User: A lone tryptophan sits among several arginines at this site on ATG10 from Ogataea. These are the sequences.

Target: MKENVFENNVAQLAHYIRHKCTNVRTERTVIFALACRDNIQLEIVVFYHQTYAAPLLTFRIWQLQVSDDIETRRLVFDQTLIDKLVTRNGSLRVDRRVDPAITLVDHPVLGKPFYQLHPCQSAQLLEDVALQGPESLEFWWNFYSSVLI

Starting minibinder: RRERPRFTPGSTYIQARLRRGLVALVSNDAGTEWRVYYNPDLDDPDPDAFDLVDVTFPTEAEAMAWARREYN

A model of the two together, with the target as the first chain:
């Protein structure tokens, strides 16, 4: 996907993301969002990666707790938790062979540890079917976000 | 004191919402030393908005109890 397609449609994509996420905001061309499920909060960051020439979905996991009327959240780097999320959502996906790889990286924009959903050949093939403009980004979001939420 | 919390997968990072502000409790990798950070802005949970409070504790519970006494 070309960078100008992403940049010209960031606001529409951010609006679309609200169907699954809360606290959606955009800073320049970076989208931030939260998704909460079963005392887990996903902190999601969507941006365009120059080297991959593609948008990327990145995330961190917070475990939510209330104890003695104090709301806390704990930052978690736990592959078992990721596997649980992927297994739960995988039963809802049509073809598990195209599930993107998830790795812990130093975030290219934020400089902090985040999990990254790697671009895959199947996402590039969908772009090659000539989806242009905002509908290609909504399709992209649905493909990658369904792994997690 | 502008010493920001360092994010490593081996350490523990916890944020808590208290009455006067947000606190962050950050451990070393061994979980034997806990530092407290404070941010009076309840609406800004960004770790870069927190400042080190120059105190350390051997446990999460002791750090939390101190933070509650100080900032709740």
């Amino acid at each position: 996907m070309k960078e100008n397609v992403f940049e010209n449609n960031v606001a529409q994509l951010a609006h679309y993301i609200r169907h699954k996420c809360t606290n959606v905001r955009t800073e320049r061309t970076v989208i931030f969002a939260l998704a909460c499920r079963d005392n887990i909060q996903l902190e999601i960051v969507v941006f365009y990666h120059q080297t991959y020439a593609a948008p990327l979905l990145t995330f961190r996991i917070w475990q939510l707790q209330v104890s003695d009327d104090i709301e806390t959240r704990r930052l978690v780097f736990d592959q078992t938790l990721i596997d649980k999320l992927v297994t739960r959502n995988g039963s809802l996906r049509v073809d598990r062979r195209v599930d993107p790889a998830i790795t812990l990286v130093d975030h290219p924009v934020l400089g902090k540890p985040f999990y990254q959903l790697h671009p895959c050949q199947s996402a590039q093939l969908l772009e090659d079917v000539a989806l242009q403009g905002p509908e290609s980004l909504e399709f992209w979001w649905n493909f990658y976000s369904s792994v997690l939420i | 004191r502008r010493e920001r919390p360092r994010f490593t997968p081996g350490s523990t990072y916890i944020q808590a919402r208290l009455r006067r502000g947000l606190v962050a409790l950050v451990s070393n990798d061994a979980g034997t030393e806990w530092r407290v950070y404070y941010n009076p802005d309840l609406d800004d949970p960004d770790p870069d908005a927190f400042d080190l409070v120059d105190v350390t504790f051997p446990t999460e519970a002791e750090a939390m109890a101190w933070a509650r006494r100080e900032y709740n």

How do they meet?

Expert: The binder's first strand pairs with the target's strand from E71 to L75, and binder Y13 rests on that tryptophan, target W62. Binder loops and a helix flank the pairing. Every structure and outcome here is computed, not measured. Each trial mutates the parent, the best binder so far.

User: The first trial is Q15A, A16W and D48Q. Q15 hydrogen-bonds to target R73, A16 grazes target I70 to T72, and D48 forms a salt bridge with target K112. Do these mutations reduce affinity?

Expert: Yes, predicted affinity drops sharply, and no reliable pose emerges. Removing a polar side chain and adding bulk beside it may disrupt the strand pairing.

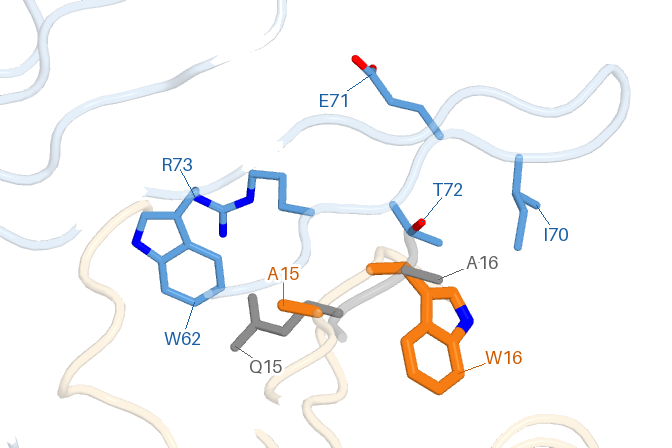
Q15A and A16W near target W62 and I70 to R73, with old side chains gray, new ones orange and target residues blue. Only one of the repeated predictions is pictured each time, with dashes for its possible hydrogen bonds; the description keeps to bonds found in a majority of the models.

User: I14 lies against target R74, which binder E60 salt-bridges. How does binding shift, if at all, with I14V and E60I?

Expert: Predicted binding hardly shifts. V14 touches target T72 and R74, while I60 has no lasting contact. The bridge seems dispensable here, unless valine compensates. The parent stays.

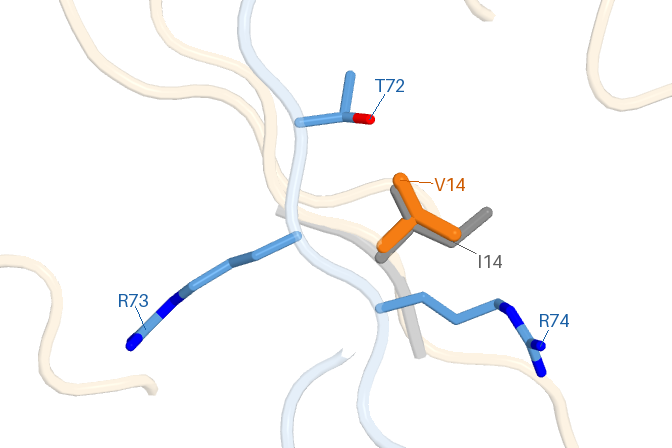
I14V with target T72, R73 and R74.

User: Besides I14 on target R74, binder P45 skims target R73, and binder R68 bridges to target D68 and touches I70. Gain, loss or no change from I14D, P45W and R68H?

Expert: No real change is predicted. D14 bridges to target R74 and W45 lies on R73, but H68 loses the bridge to D68. Gains and losses may cancel.

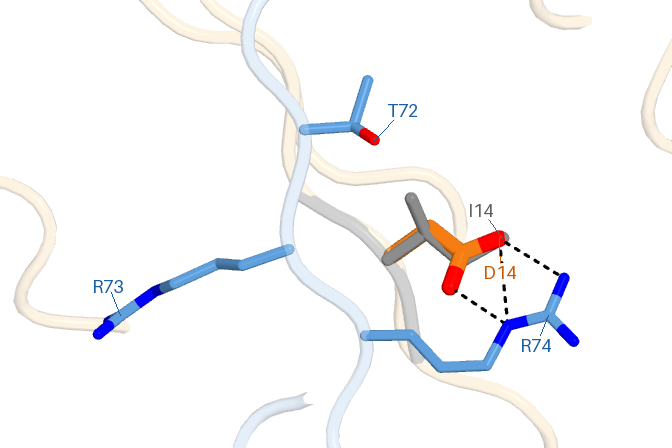
I14D beside target T72 to R74.

User: A16 and N72 only brush target I70, and D46 pairs with target K112. How's binding affected by A16Q, D46Q and N72Y?

Expert: Negatively, in the prediction. Q16 hydrogen-bonds to target T72 and Q46 to target R25, while Y72 adds little. Neutral hydrogen bonds may not repay the lost charge pair.

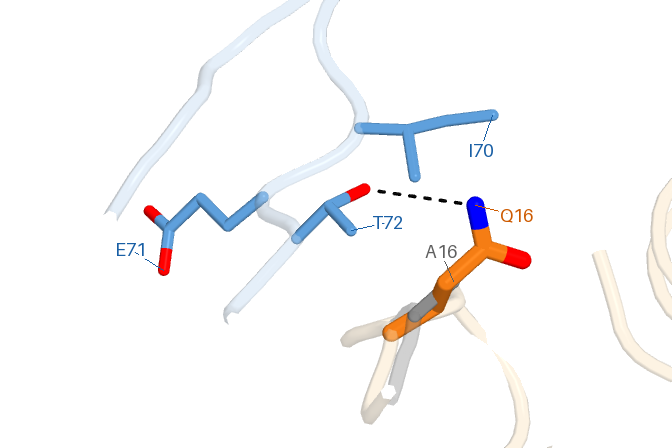
A16Q with target I70, E71 and T72.

User: Again I14 meets target R74, and R68 meets target D68 and I70. True or false: I14H with R68N would favor binding.

Expert: False; they are predicted to disfavor it strongly. The complex has no dependable pose, so contacts cannot explain the loss.

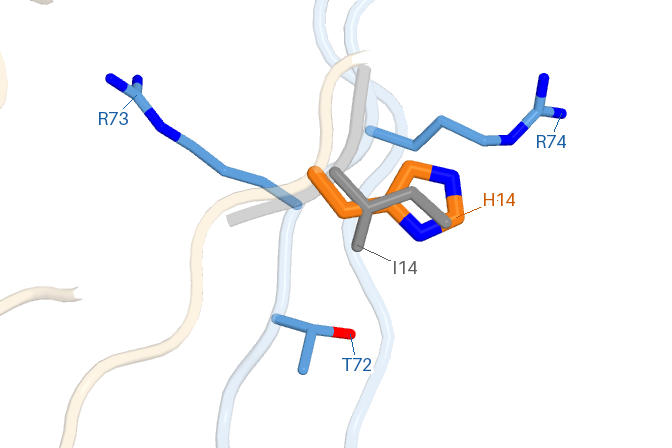
I14H near target T72 to R74.

User: F7 rests on target L75, while E60 and R68 bridge to target R74 and D68. Is the F7Y, E60D, R68F variant a stronger binder?

Expert: No, it is predicted to be much weaker. Y7 hydrogen-bonds to target R60 and adds contact with F77, but D60 and F68 both lose their bridges. Losing both helix charge pairs may outweigh anything tyrosine offers.

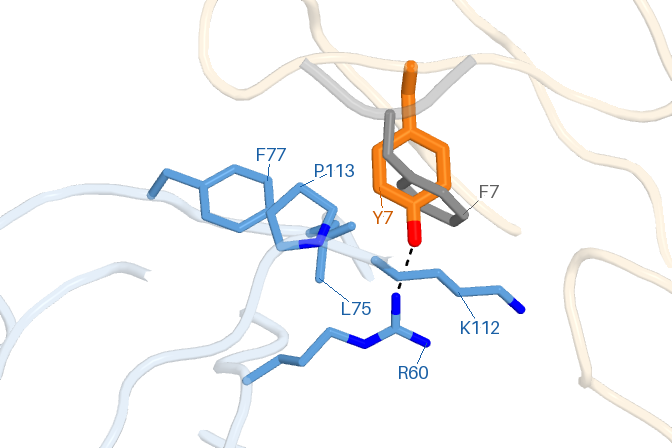
F7Y among target R60, L75, F77, K112 and P113.

User: R17 pairs its backbone with target E71, and L18 leans on target I70. Do R17M and L18Q reduce affinity?

Expert: Yes, heavily by prediction, with no trustworthy pose. Polar glutamine may be a poor partner for the hydrophobic isoleucine, though methionine could contribute.

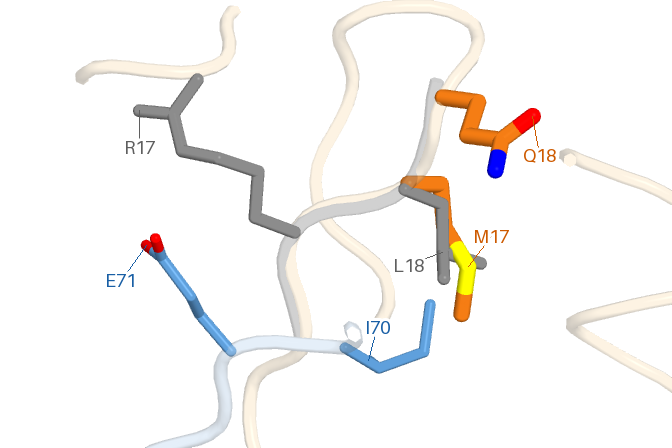
R17M and L18Q laid onto the parent's pose, near target I70 and E71.

User: With F7 on target L75 and E60 bridged to target R74, how does binding shift for F7W and E60R?

Expert: Downward, as modelled. W7 reaches target L75, F77 and P113, but binder P9 loses target F77 and L104, and the bridge goes. The larger ring may displace the loop, and an arginine near target R74 may be repelled.

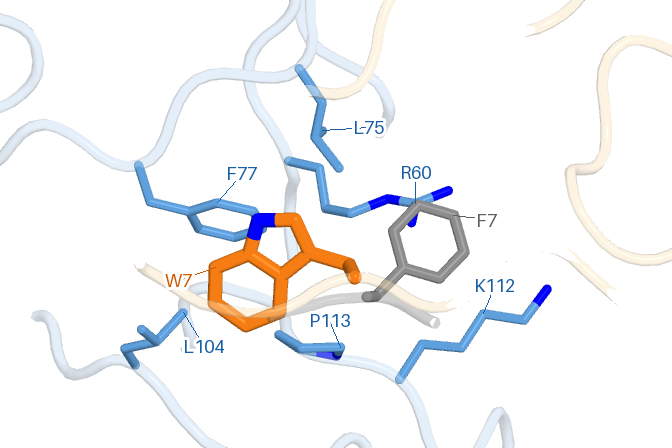
F7W with target R60, L75, F77, L104 and P113.

User: T12 and I14 both touch target R74. Gain, loss or no change from T12P and I14V?

Expert: A predicted loss. V14 keeps its contact, but P12 has none that lasts. Valine was tolerated earlier, so suspicion falls on proline, which lacks a backbone NH and tends to distort strands.

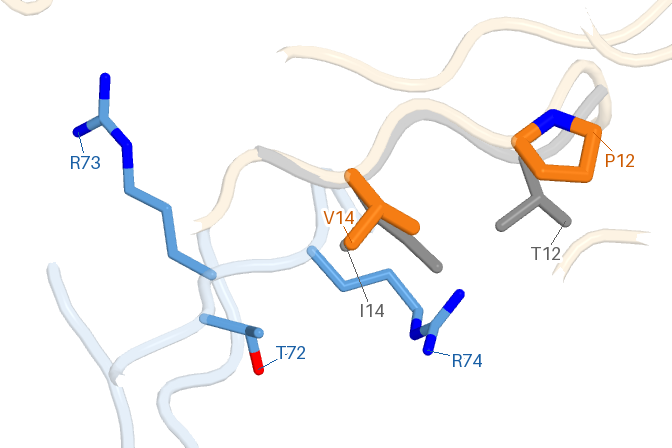
T12P and I14V beside target T72 to R74.

User: I14 contacts target R74, and P45 grazes target R73. How's binding affected by I14Y and P45Y?

Expert: It isn't, really, in the prediction. Y14 covers target T72 and R74, and Y45 lies on R73, but binder E60 loses its bridge. The added packing may just offset that.

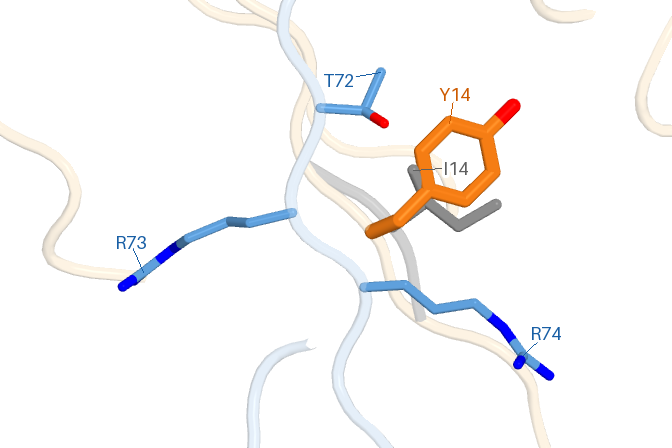
I14Y with target T72 to R74.

User: P9 nestles against target F77 and L104, and I14 against R74. True or false: P9A with I14H would favor binding.

Expert: False; predicted binding falls steeply. A9 keeps only target F77, and H14 hydrogen-bonds to target R74 while binder E60 loses its bridge. Proline's ring may fill this hydrophobic patch better, though histidine has now featured in two large losses.

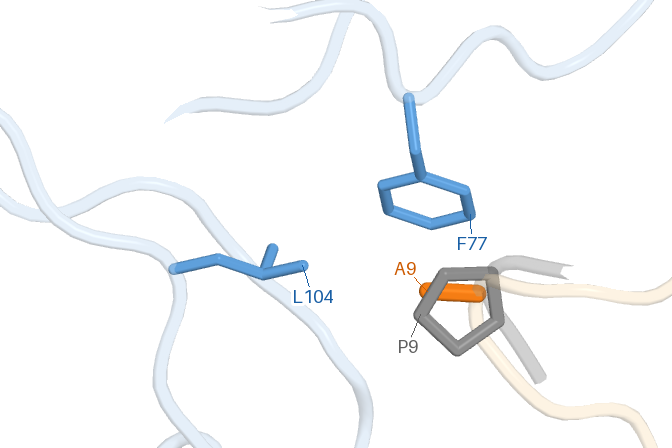
P9A with target F77 and L104.

User: P9 touches target F77 and L104, I14 touches R74, and Q15 hydrogen-bonds to R73. Is the P9F, I14A, Q15I variant stronger?

Expert: No, far weaker by prediction. I15 keeps the backbone pairing and meets target W62, but loses the side-chain hydrogen bond. A14 still touches target R74, F9 finds no stable partner, and binder F7 and T12 lose their contacts. The loop may not accommodate phenylalanine at 9.

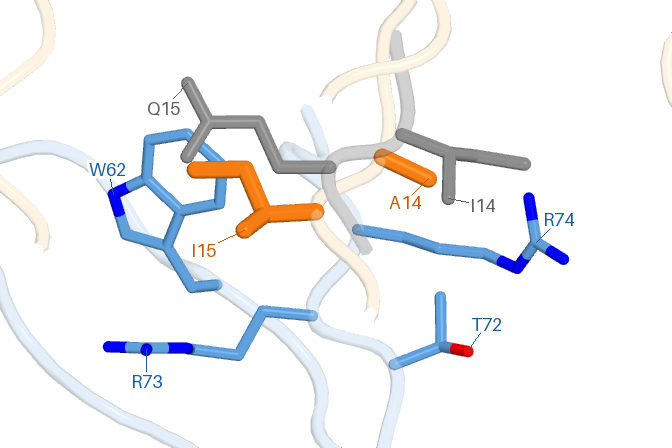
I14A and Q15I with target W62 and T72 to R74.

User: F7 sits on target L75, and P45 skims target R73. Do F7Y and P45T reduce affinity?

Expert: No, they raise predicted affinity, and this becomes the parent. Y7 hydrogen-bonds to target R60 and packs against L75, F77, K112 and P113. T45 makes only glancing contact, but binder P47 now meets target E43, and D48 bridges to target R60. Tyrosine's ring and hydroxyl plausibly suit this partly oily, partly charged patch, though threonine may also help by resettling its loop.

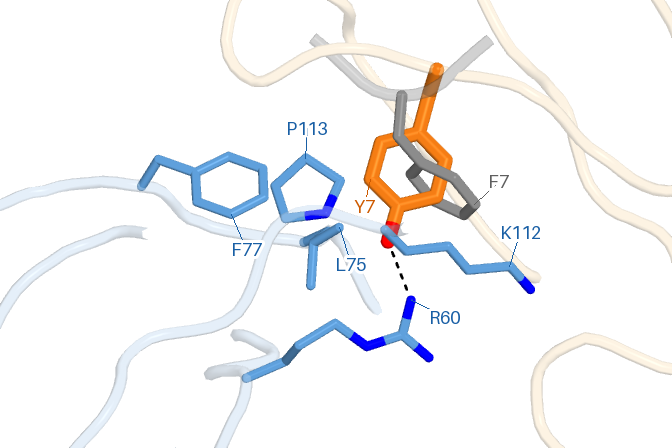
F7Y with target R60, L75, F77, K112 and P113.

User: In this parent, Q15 touches target W62 and hydrogen-bonds to R73, and L18 leans on target I70. How does binding shift with Q15E and L18K?

Expert: It is predicted to shift downward. E15 gains a bridge to target R73, but K18 nearly leaves I70, and the new P47 and D48 contacts vanish. A charge pair apparently cannot cover those losses.

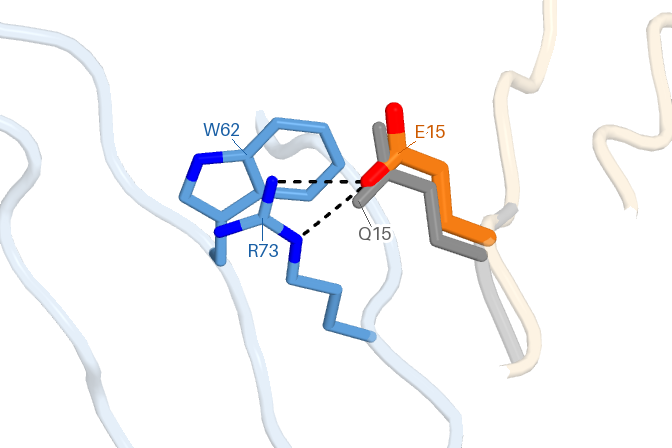
Q15E with target W62 and R73.

User: T8 brushes target F77 and P113, P9 packs on both and on L104, and D46 bridges to target R25. Gain, loss or no change from T8I, P9A and D46S?

Expert: Loss, as computed. None of the new residues holds a contact, and binder Y7 loses target R60 and P113. Proline's rigidity may help position the tyrosine.

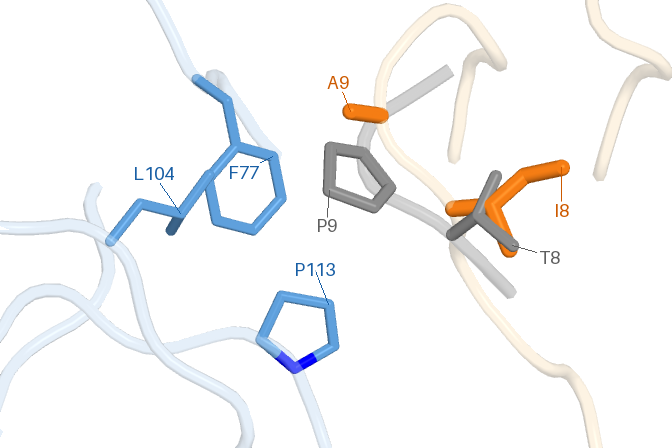
T8I and P9A near target F77, L104 and P113.

User: Y13 lies on target W62 and L75, D48 bridges to target R60 and K112, and E60 to target R74. How's binding affected by Y13W, D48Q and E60K?

Expert: Very negatively, in the prediction. W13 keeps tyrosine's contacts, but Q48 and K60 lose all those bridges. Removing acids and adding a lysine probably suits this basic surface poorly.

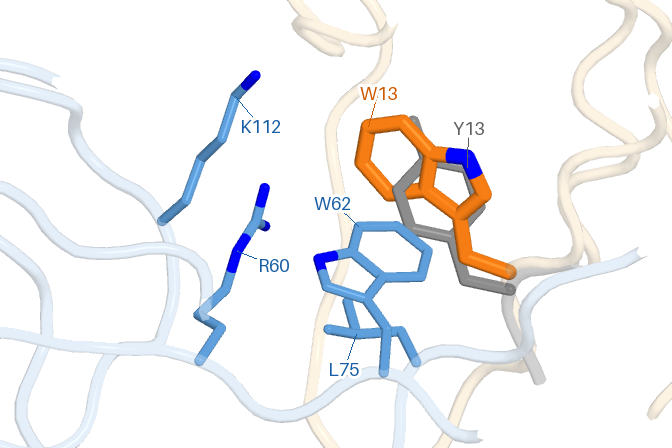
Y13W with target R60, W62, L75 and K112.

User: T8 grazes target F77 and P113, T12 grazes R74, and E60 bridges to it. True or false: T8V, T12L and E60R would favor binding.

Expert: False; a large predicted loss follows. V8 and the new arginine hold no contacts, L12 only skims target R74, and binder D48 loses target R60. Charge reversal is again a plausible cause.

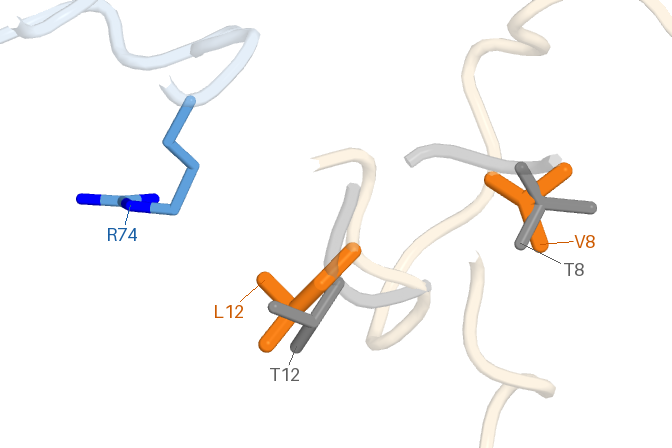
T8V and T12L near target R74, with the parent laid onto the new pose.

User: Y13 and Q15 both touch target W62, Q15 hydrogen-bonds to R73, and A16 brushes I70 to T72. Is the Y13F, Q15M, A16S variant stronger?

Expert: No, it is predicted to be weaker. F13 and M15 preserve packing and backbone pairing, and S16 hydrogen-bonds to target E71's backbone. However, methionine lacks glutamine's side-chain bond to target R73, and binder P47 and D48 lose target E43 and R60, which may explain the decline.

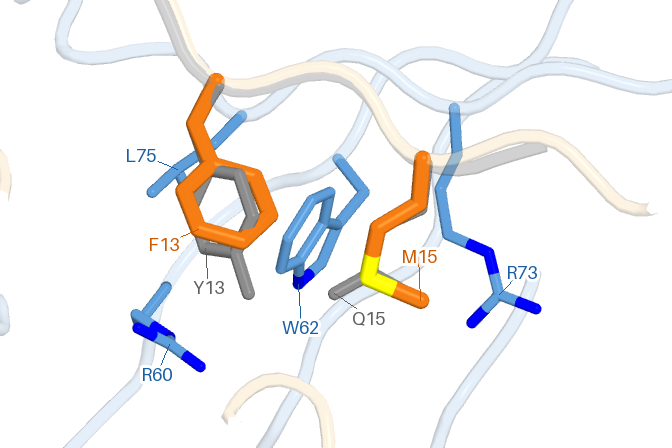
Y13F and Q15M with target R60, W62, R73 and L75.

User: T12 skims target R74, M64 skims target T72, and R68 meets target D68 and I70. Do T12E, M64R and R68K reduce affinity?

Expert: No, predicted affinity rises, and the mutations are kept. E12 bridges to target R74. R64 touches target S67 and takes over the bridge to D68, while K68 bonds to that aspartate's backbone and still touches I70. Binder R17 loses its backbone bond to target E71. Better charge matching is the likely reason, though no single mutation can be credited.

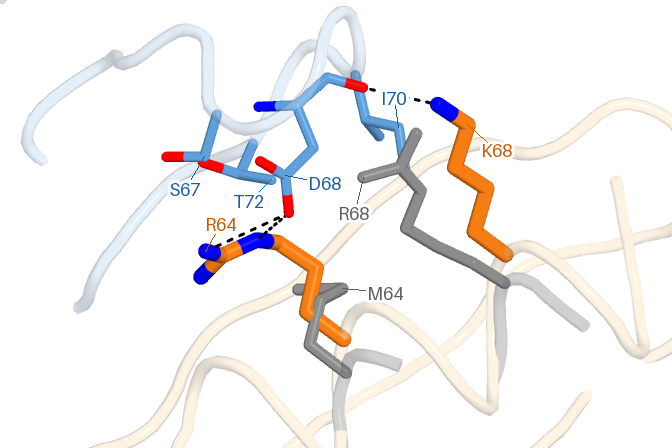
M64R and R68K with target S67, D68, I70 and T72.

User: Which design is best overall?

Expert: That last one, carrying F7Y, T12E, P45T, M64R and R68K. It is predicted to bind better than the start, with a confidently modelled interface.

Final binder: RRERPRYTPGSEYIQARLRRGLVALVSNDAGTEWRVYYNPDLDDTDPDAFDLVDVTFPTEAEARAWAKREYN

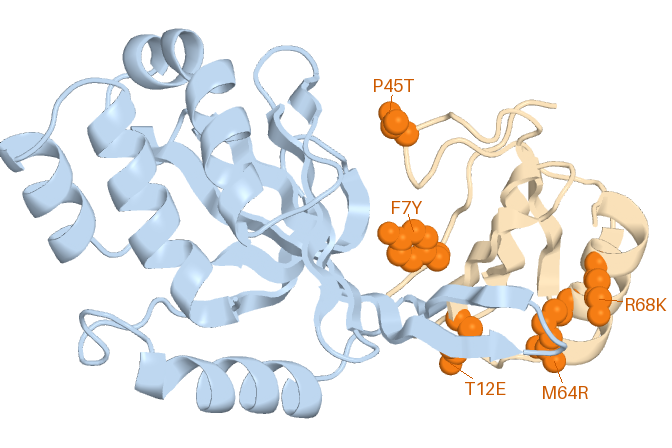
The final complex, with the target pale blue, the binder pale orange and side chains that differ from the start as orange spheres.

User: What does this target want from a binder?

Expert: The predictions favor a paired strand, with binder Y13 on target W62 and L75, glutamine at 15 bonding to target R73, and hydrophobic L18 on target I70. Before that strand, they favor tyrosine at 7 and proline at 9 against the patch around target F77.

They also favor matched charges: acids at binder 12 and 60 for target R74, an acid at 48 for target R60 and K112, and basic residues at 64 and 68 near target D68. In the best design, binder T45 also hydrogen-bonds to target R25.

Binder position 14 accepts several side chains, though histidine and alanine appear only in large predicted losses. The predictions argue against replacing P9, putting proline at 12, enlarging A16, making 18 polar, neutralizing D48 or placing a positive charge at binder 60. Since every trial combines mutations, these preferences remain inferences.